Interviewer: We start with an antibody Fv against a Saccharopolyspora anti-anti-sigma factor, possibly just one domain of it.

Target: MVSNADSPGPVPPQRGGSRRAPGPAPGALRVRVFQPGEGVVVVQVEGELDLAARNLLTGPLNEQLEAAVTVLVLDLSHVTFINSEGAAALVEARRLAEGRRTELVLVSSRAVDRLLRLLELTGRFNYAAREESSAR

Starting design: VH: QVQLVESGGGVVQPGRSLRLSCAASGFTLSDYFTHWVRQTTGKGLEWVAIILRTVGFKYYADSVKGRLTISRDNSKNTLYLQMNSLRVEDTALYYCAREPDGVITGNDEEMIWGQGTMVTVSS VL: DIQMTQSPSTLSASVGDRVTITCRASQSVKDNLAWYQQKPGKAPNLLIYKASSLASGVPSRFSGSGSGTEFTLTISSLQPDDFATYYCQQMKGRYTFGQGTRVEIK

The predicted pose of the binder on its target:
């Protein structure tokens, strides 16, 4: 038997840009859609929201906004980076929601808040309260 | 060490109330979507409620809406299920569960379940 | 709500068998489907997410396929550790589970 080359041992801590796991794929925005209640859809977004992310976000949003949805919760709380192209994607999402008469509600992050404020876009959106202030 | 521990189950009569607790350790509860799920021999697994991360929006199965209330106390890192107007059909093993942070990507964090707490509603 | 129907309810099999469990949704859930394994006295464990992606630490003999309304969990060569109950769960609407499939030793 060779020595312990195949022996089990502790895995070294992972290093990367992710919160608790190996770093996400470079430039990857990830989107999950679920409907926790009637007429309500949550679009969960994580990663970096930039130009490369456009198709990954716009496609799922269009798909949901074509359905009979009253409220769309856009959960950006795990968006760690956003640039002006990412902000433009959010403005487009707002425009599409208006066209479908869907209430778009943002759950923001520090990165998103800072950029929207810098670009003077904060007033374009409705924001969810961060605490247990909602009974919905 | 990530862990969820449910407590507060017991035997109660129909129409009474019970509050279940789910103590979380090793992570911050409000950073995750968290759920109550119940299980019976006859119906198997049945989702009960979700509370969304960060904002705490709450959603319920139709069978429990208006009677059961999910909540969390971030200072105690604890999830609750307030159960009012209990019915025999609410008899089940109740689990709390935490979604992984990277469900979309399949990151290293797995779905975490507690061991369950038994609620029996009978006269 | 989206109703999930599993078949079969119970399945008897021998070690080494190929096992197939199906799950049917009452409306399209696209790929928003998970599979869980549960052993007596234990909480469910995630096997498959997004219909076909293997969860961390799950043996490669497990695989998932399907989209829309029809989904399949396959165990390519059943092992002694695989005798358990399996559930599908849709994650598009309010979460609902199949009624379970108990895999028993023949």
């Amino acid at each position: 038997m060779v020595s312990n080359a195949d022996s089990p041992g502790p895995v070294p801590p992972q290093r990367g840009g992710s919160r608790r796991a190996p770093g996400p794929a470079p430039g990857a925005l990830r989107v999950r859609v679920f409907q926790p209640g009637e007429g309500v859809v949550v679009v969960q977004v994580e990663g970096e929201l930039d130009l490369a992310a456009r198709n990954l976000l716009t496609g799922p949003l269009n798909e949901q906004l074509e359905a009979a949805v009253t409220v769309l919760v856009l959960d950006l709380s795990h968006v760690t980076f956003i640039n002006s192209e990412g902000a433009a994607a959010l403005v487009e999402a707002r425009r599409l929601a208006e066209g479908r008469r869907t209430e778009l509600v943002l759950v923001s992050s520090r990165a998103v808040d800072r950029l929207l404020r810098l670009l003077e876009l904060t007033g374009r959106f409705n924001y969810a309260a961060r605490e247990e202030s909602s009974a919905r | 060490q990530v862990q969820l521990v449910e407590s507060g189950g017991g035997v109660v009569q129909p129409g009474r109330s019970l509050r279940l607790s789910c103590a979380a350790s090793g992570f911050t509860l409000s950073d995750y979507f968290t759920h109550w799920v119940r299980q019976t021999t006859g119906k198997g697994l049945e989702w009960v409620a979700i509370i969304l991360r960060t904002v705490g929006f709450k959603y319920y199965a139709d069978s429990v809406k208006g009677r059961l209330t999910i909540s969390r106390d971030n200072s105690k890192n604890t999830l609750y299920l307030q159960m009012n107007s209990l019915r025999v059909e609410d008899t089940a093993l109740y689990y709390c569960a935490r979604e992984p942070d990277g469900v979309i990507t399949g990151n290293d964090e797995e779905m975490i379940w507690g061991q369950g707490t038994m609620v029996t509603v009978s006269s | 709500d989206i109703q999930m129907t599993q078949s079969p309810s119970t399945l008897s099999a021998s070690v080494g068998d190929r096992v197939t469990i199906t799950c049917r949704a009452s409306q399209s859930v696209k790929d928003n489907l998970a599979w869980y394994q549960q052993k007596p006295g234990k909480a469910p464990n995630l096997l498959i997410y997004k219909a076909s992606s293997l969860a961390s630490g799950v043996p490669s003999r497990f695989s998932g396929s399907g989209s829309g309304t029809e989904f399949t969990l396959t165990i390519s060569s059943l092992q002694p550790d695989d005798f358990a109950t399996y559930y599908c769960q849709q994650m598009k609407g309010r979460y609902t589970f199949g009624q379970g499939t108990r895999v028993e030793i023949k």

H: and L: mark the heavy and light chains, each numbered sequentially, and unprefixed residues are the target's. How does the antibody sit?

Designer: All structures and binding outcomes here are computed rather than measured. The heavy chain covers a face of strands. H:Phe33, H:Ile50 and H:Leu52 gather around Phe34, while H:Val55, H:Phe57 and H:Tyr59 lie against Val107, Val73 and Val40, respectively. H:Arg53 forms a salt bridge with Asp75, and H:Glu99 another with Arg32. CDR-L3 holds the loop from Gln35 to Gly37.

Interviewer: The first trial combines H:Phe57→Val and H:Tyr59→Val in CDR-H2 with L:Tyr95→Lys in CDR-L3. What happens?

Designer: Predicted affinity decreases sharply, and no reliable pose emerges. H:Phe57 loses its place on Val73 and Ala128, H:Tyr59 on Pro36 and Val40, and L:Tyr95 its hydrogen bond to Arg32. Valines may be too short, and lysine could repel Arg32, but the effects can't be separated.

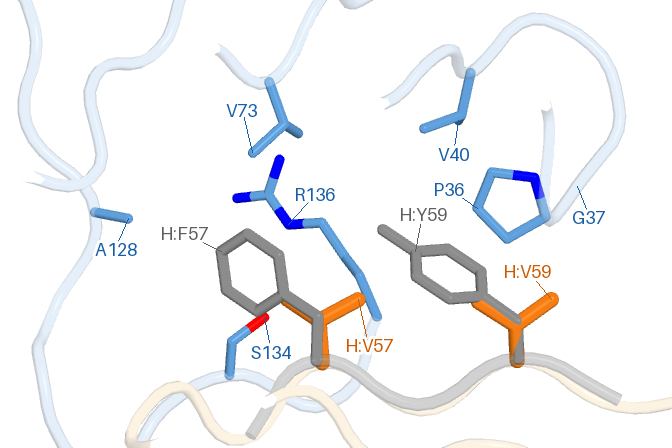
H:Phe57→Val and H:Tyr59→Val near Pro36, Val40 and Val73, with old side chains gray, new ones orange and target residues blue. The close-ups each come from a single predicted structure, whose polar contacts are dashed; only those that persist from model to model count as bonds in the text.

Interviewer: What about H:Ile104→Met in CDR-H3?

Designer: It is predicted to be beneficial and becomes the current lead. Isoleucine rests on Arg30, Val31 and Arg32, whereas methionine finds no lasting contact. The pose shifts, though: H:Thr54 meets Arg130, and H:Val103 meets Arg30 and hydrogen-bonds to Glu46 through its backbone. Perhaps the flexible side chain lets its neighbours settle better.

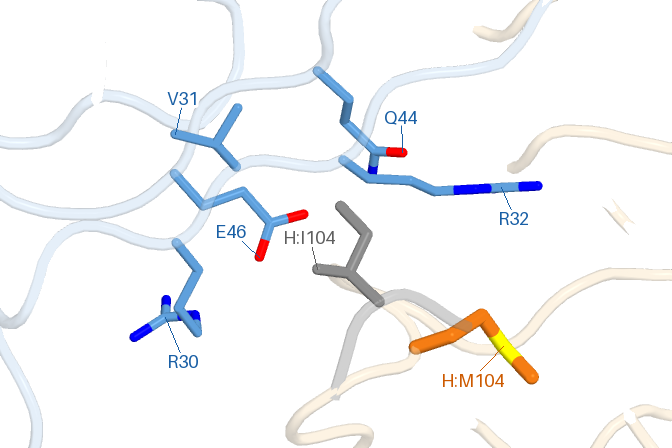
H:Ile104→Met beside Arg30, Val31 and Arg32.

Interviewer: And H:Phe57→Leu on its own?

Designer: This is predicted to be strongly deleterious. The ring covers Val73 and Ala128, but leucine only grazes Val73. In the shifted pose, H:Arg53 gains a hydrogen bond to Ser77, but both it and H:Val103 lose packing against Gln44. With valine also faring badly in combination, this patch seems to need a broad ring.

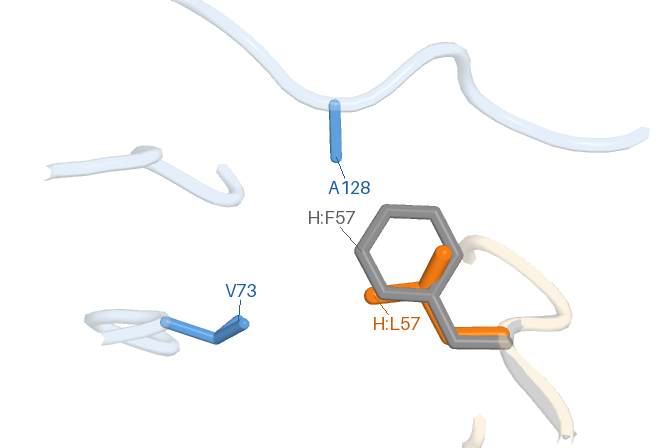
H:Phe57→Leu beside Val73 and Ala128.

Interviewer: How do H:Gly56→Ala in CDR-H2, H:Asp108→Leu in CDR-H3 and L:Arg94→Lys in CDR-L3 fare together?

Designer: Predicted affinity decreases steeply, leaving no dependable pose. In the current lead, H:Gly56 only brushes Glu131 and H:Asp108 only brushes Arg20, while L:Arg94 lies on Pro36 and Gly37 and bonds to Gln35, backbone to backbone. Replacing glycine might strain its loop, but no edit is isolated.

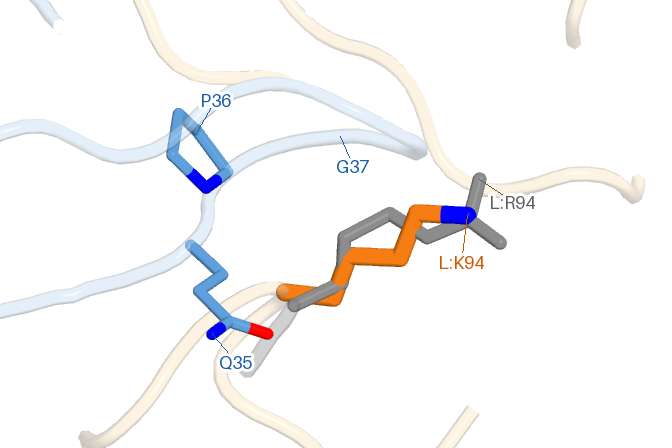
L:Arg94→Lys near Gln35, Pro36 and Gly37.

Interviewer: Take H:Arg53→Met and H:Thr54→Val in CDR-H2, with H:Glu109→Asp in CDR-H3.

Designer: The set is predicted to be highly deleterious, and its placement is uncertain. Methionine can't reproduce arginine's salt bridge to Asp75 or its hydrogen bond to His78. Valine removes the hydroxyl of H:Thr54, which sits against Val107 and Arg130, while H:Glu109 hardly reaches Arg20. Lost polarity in CDR-H2 is a plausible cause.

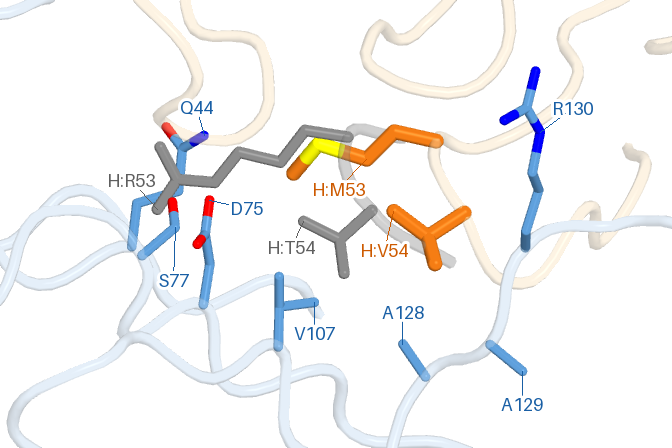
H:Arg53→Met and H:Thr54→Val near Gln44, Asp75, Val107 and Arg130.

Interviewer: What comes of H:Met111→His in CDR-H3, with L:Met91→Asp and L:Arg94→Ile in CDR-L3?

Designer: Predicted affinity decreases greatly, with no trustworthy pose. Beforehand, H:Met111 has no stable target contact, L:Met91 skims Arg32 and Phe34, and L:Arg94 holds the Pro36 loop. Replacing methionines with polar residues could disturb the antibody's own packing, though that is conjecture.

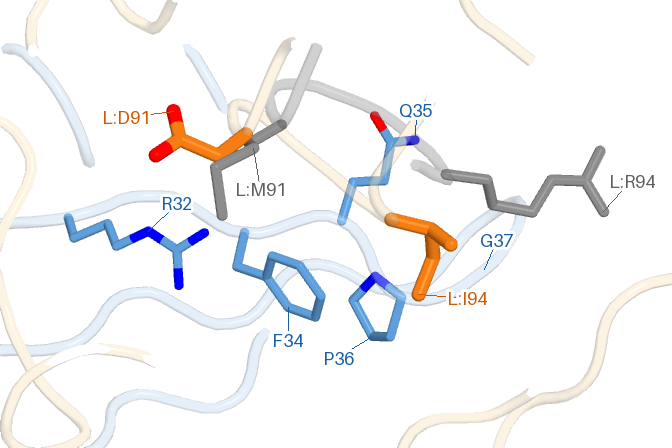
L:Met91→Asp and L:Arg94→Ile near Arg32, Phe34 and Pro36.

Interviewer: What about H:Ser30→Ile and H:Phe33→His in CDR-H1, plus L:Arg94→Gln?

Designer: Together they are predicted to be beneficial, and all enter the current lead. Isoleucine reaches Glu131 and Ser133, where serine has no steady contact. Histidine stays against Phe34 and replaces packing on Gln44 with a hydrogen bond. Glutamine gives up Gln35 and Gly37 but bonds to Pro36's backbone. As the pose moves, H:Ile50 leaves Phe34, and H:Val103 leaves Gln44 and Glu46. The new contacts may outweigh those losses, but the credit belongs to the set.

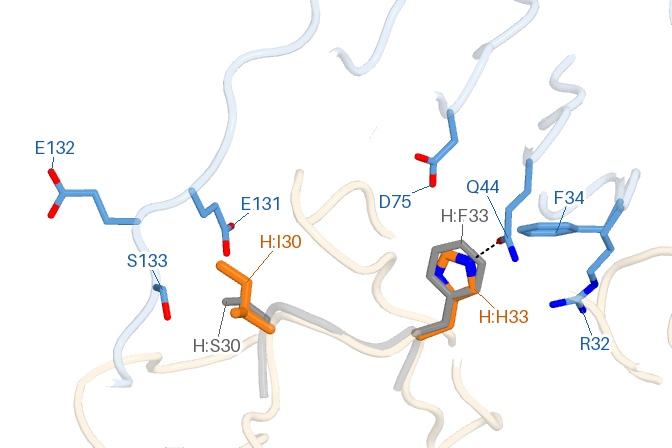
H:Ser30→Ile and H:Phe33→His near Phe34, Gln44, Glu131 and Ser133.

Interviewer: How does H:Val55→Arg in CDR-H2 do?

Designer: It is predicted to be severely deleterious, and the model can't place the antibody with confidence. Valine nestles against Val107 and Ala128. A long, charged side chain probably fits poorly on that small nonpolar patch.

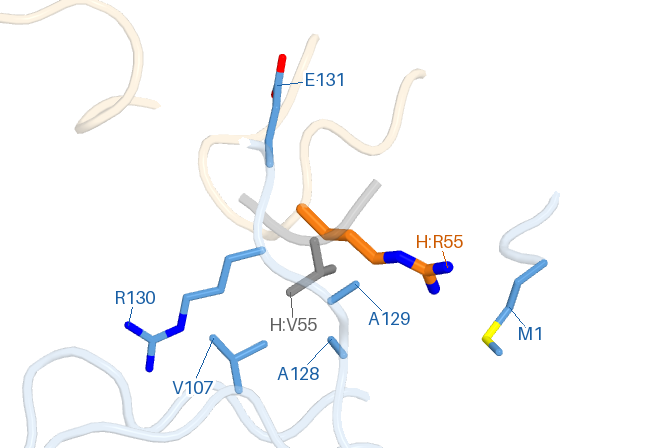
H:Val55→Arg near Val107, Ala128 and Arg130.

Interviewer: And reversing a charge in CDR-L1, with L:Lys30→Glu?

Designer: That is predicted to be neutral, so the current lead stays. The salt bridge to helix residue Glu63 disappears, as does L:Tyr95's hydrogen bond to Arg32. Both apparently contribute little, perhaps because water can satisfy these groups instead.

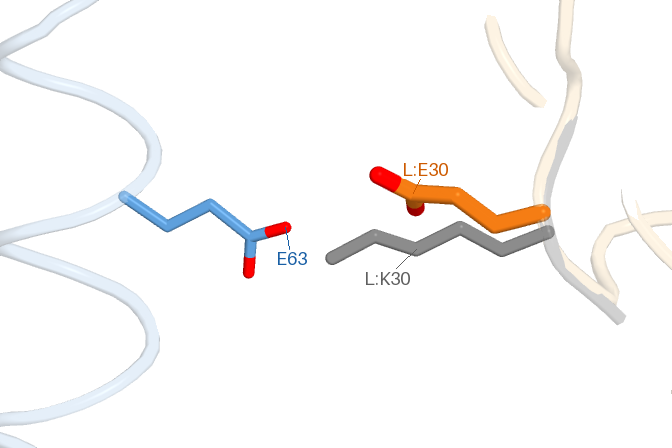
L:Lys30→Glu beside Glu63.

Interviewer: What does H:His33→Asn do?

Designer: Predicted affinity increases, making this the current lead. Asparagine keeps the hydrogen bond to Gln44 but gives up packing on Phe34. Its smaller size may let CDR-H2 settle in: H:Leu52 now meets Val42, H:Arg53 bonds to Val45's backbone, and H:Thr54 bonds to Ser77. L:Tyr95 loses its bond to Arg32.

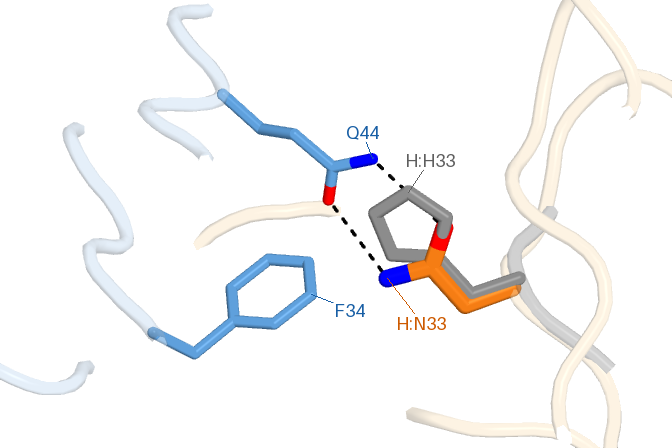
H:His33→Asn beside Phe34 and Gln44.

Interviewer: What about H:Arg53→Glu?

Designer: A large decrease in affinity is predicted. Arginine now bridges both Glu46 and Asp75. Glutamate hydrogen-bonds to Gln44 and His78, but puts a negative charge beside Asp75, where repulsion is likely. H:Met104 gains Arg30, while H:Asn33 loses Gln44 and H:Leu52 loses Val42.

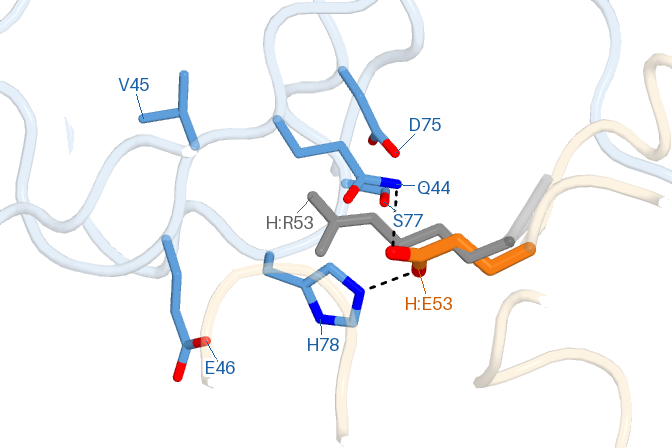
H:Arg53→Glu among Gln44, Glu46, Asp75 and His78.

Interviewer: And H:Arg53→Ser, with L:Lys50→Ile in CDR-L2 and L:Met91→Ile?

Designer: The combination is predicted to be strongly deleterious. Serine offers just a hydrogen bond to Gln44, and H:Ile30 slips from Glu131 and H:Thr54 from Val107. L:Ile50 stays clear of the target and L:Ile91 skims Arg32 and Phe34, like their predecessors. The edits aren't separated, but methionine, glutamate and serine at H:53 all lack arginine's positive charge, which suggests a shared cause.

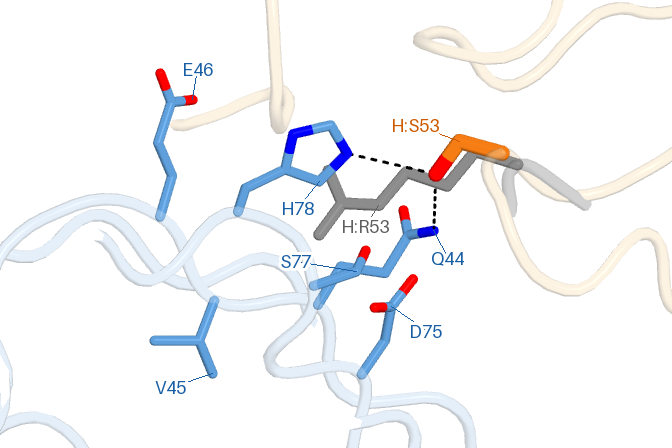
H:Arg53→Ser among Gln44, Glu46, Asp75 and His78.

Interviewer: How about L:Ser53→Ala in CDR-L2?

Designer: Predicted affinity is essentially unchanged, and the edit isn't kept. Neither side chain holds a contact with the target. The pose shifts and L:Met91 gains a backbone hydrogen bond to Arg32, without evident benefit.

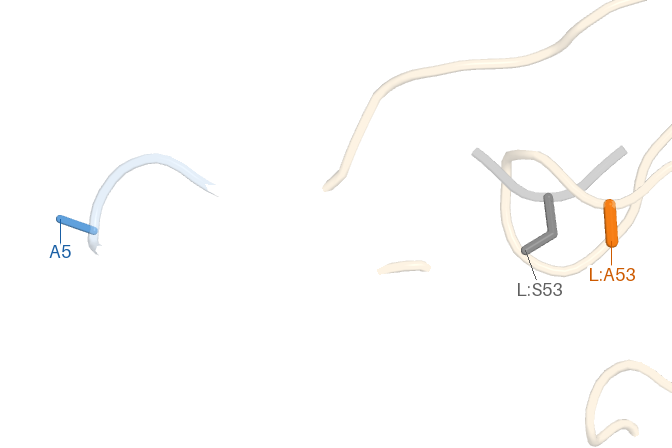
L:Ser53→Ala, with the target's Ala5 shown.

Interviewer: What follows from H:Gly102→Leu in CDR-H3, L:Ala34→Val in CDR-L1 and L:Lys50→Ser?

Designer: They are predicted to be neutral, leaving the current lead in place. Glycine only brushes Arg32 and Glu46, while leucine lies against both and Gln44, and its backbone bonds to Arg30. The light-chain positions have no steady contact before or after. The contacts don't explain why the extra packing brings no gain.

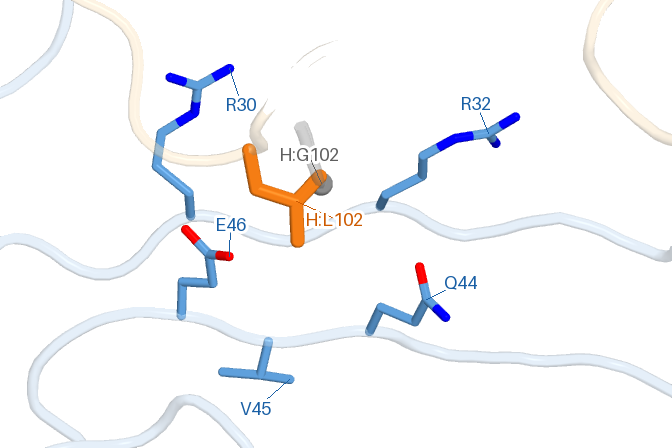
H:Gly102→Leu near Arg30, Arg32, Gln44 and Glu46.

Interviewer: And H:Asp101→Asn, H:Met104→Val and H:Glu109→Gly, all in CDR-H3?

Designer: Predicted affinity holds about level, so none is carried forward. Asparagine removes a negative charge near Glu46 and rests against it, but H:Arg53 loses its hydrogen bond to His78, so the effects may cancel. H:Val104 just grazes Arg30, and H:109 remains out of contact.

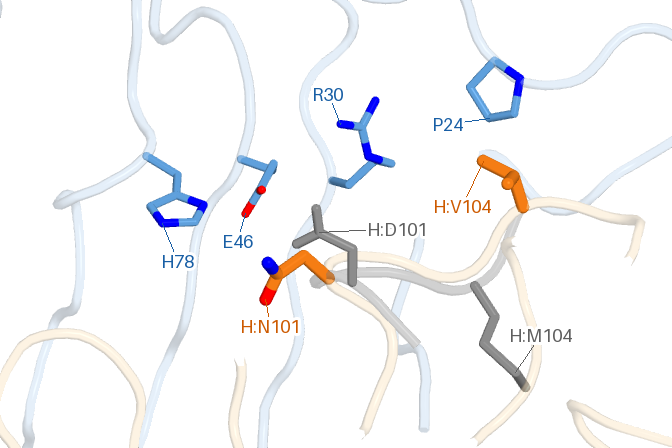
H:Asp101→Asn and H:Met104→Val near Arg30, Glu46 and His78.

Interviewer: Which design comes out best overall?

Designer: The one carrying H:Ser30→Ile, H:Phe33→Asn, H:Ile104→Met and L:Arg94→Gln. Its predicted affinity is far higher than the starting design's, and its interface is confidently modelled.

Final design: VH: QVQLVESGGGVVQPGRSLRLSCAASGFTLIDYNTHWVRQTTGKGLEWVAIILRTVGFKYYADSVKGRLTISRDNSKNTLYLQMNSLRVEDTALYYCAREPDGVMTGNDEEMIWGQGTMVTVSS VL: DIQMTQSPSTLSASVGDRVTITCRASQSVKDNLAWYQQKPGKAPNLLIYKASSLASGVPSRFSGSGSGTEFTLTISSLQPDDFATYYCQQMKGQYTFGQGTRVEIK

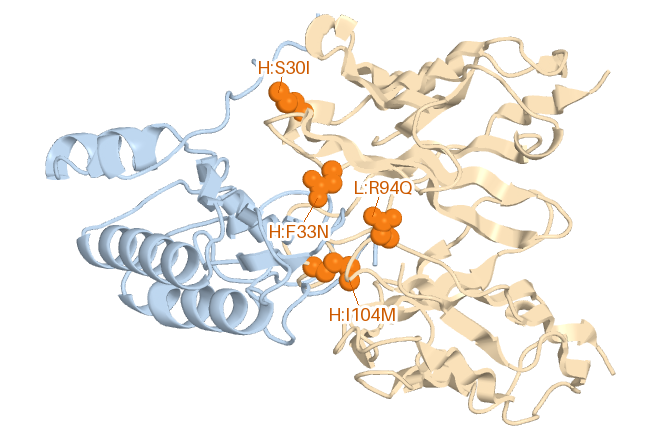
The whole final complex, with the target pale blue, the binder pale orange and side chains that differ from the start as orange spheres.

Interviewer: So what does this target want from a binder?

Designer: The predictions favor an interface built around CDR-H2. They favor arginine at H:53 between Glu46 and Asp75, a compact nonpolar residue at H:55 against Val107, and an aromatic ring at H:57 over Val73 and Ala128. Nearby, a small polar side chain at H:33 suits Gln44.

Supporting contacts, never tested singly, include H:Leu52 on Phe34 and Val42, H:Tyr59 on Pro36 and Val40, H:Glu99 with Arg32, and L:Gln94 with Pro36. H:Ile30, H:Thr54 and the framework residues H:Arg72 and H:Asn74 hold the loop around Glu131.

The predictions argue against losing the positive charge at H:53, putting a long charged residue at H:55, or shrinking the ring at H:57. They show little reward for the Glu63 salt bridge or for simply adding contacts from CDR-H3.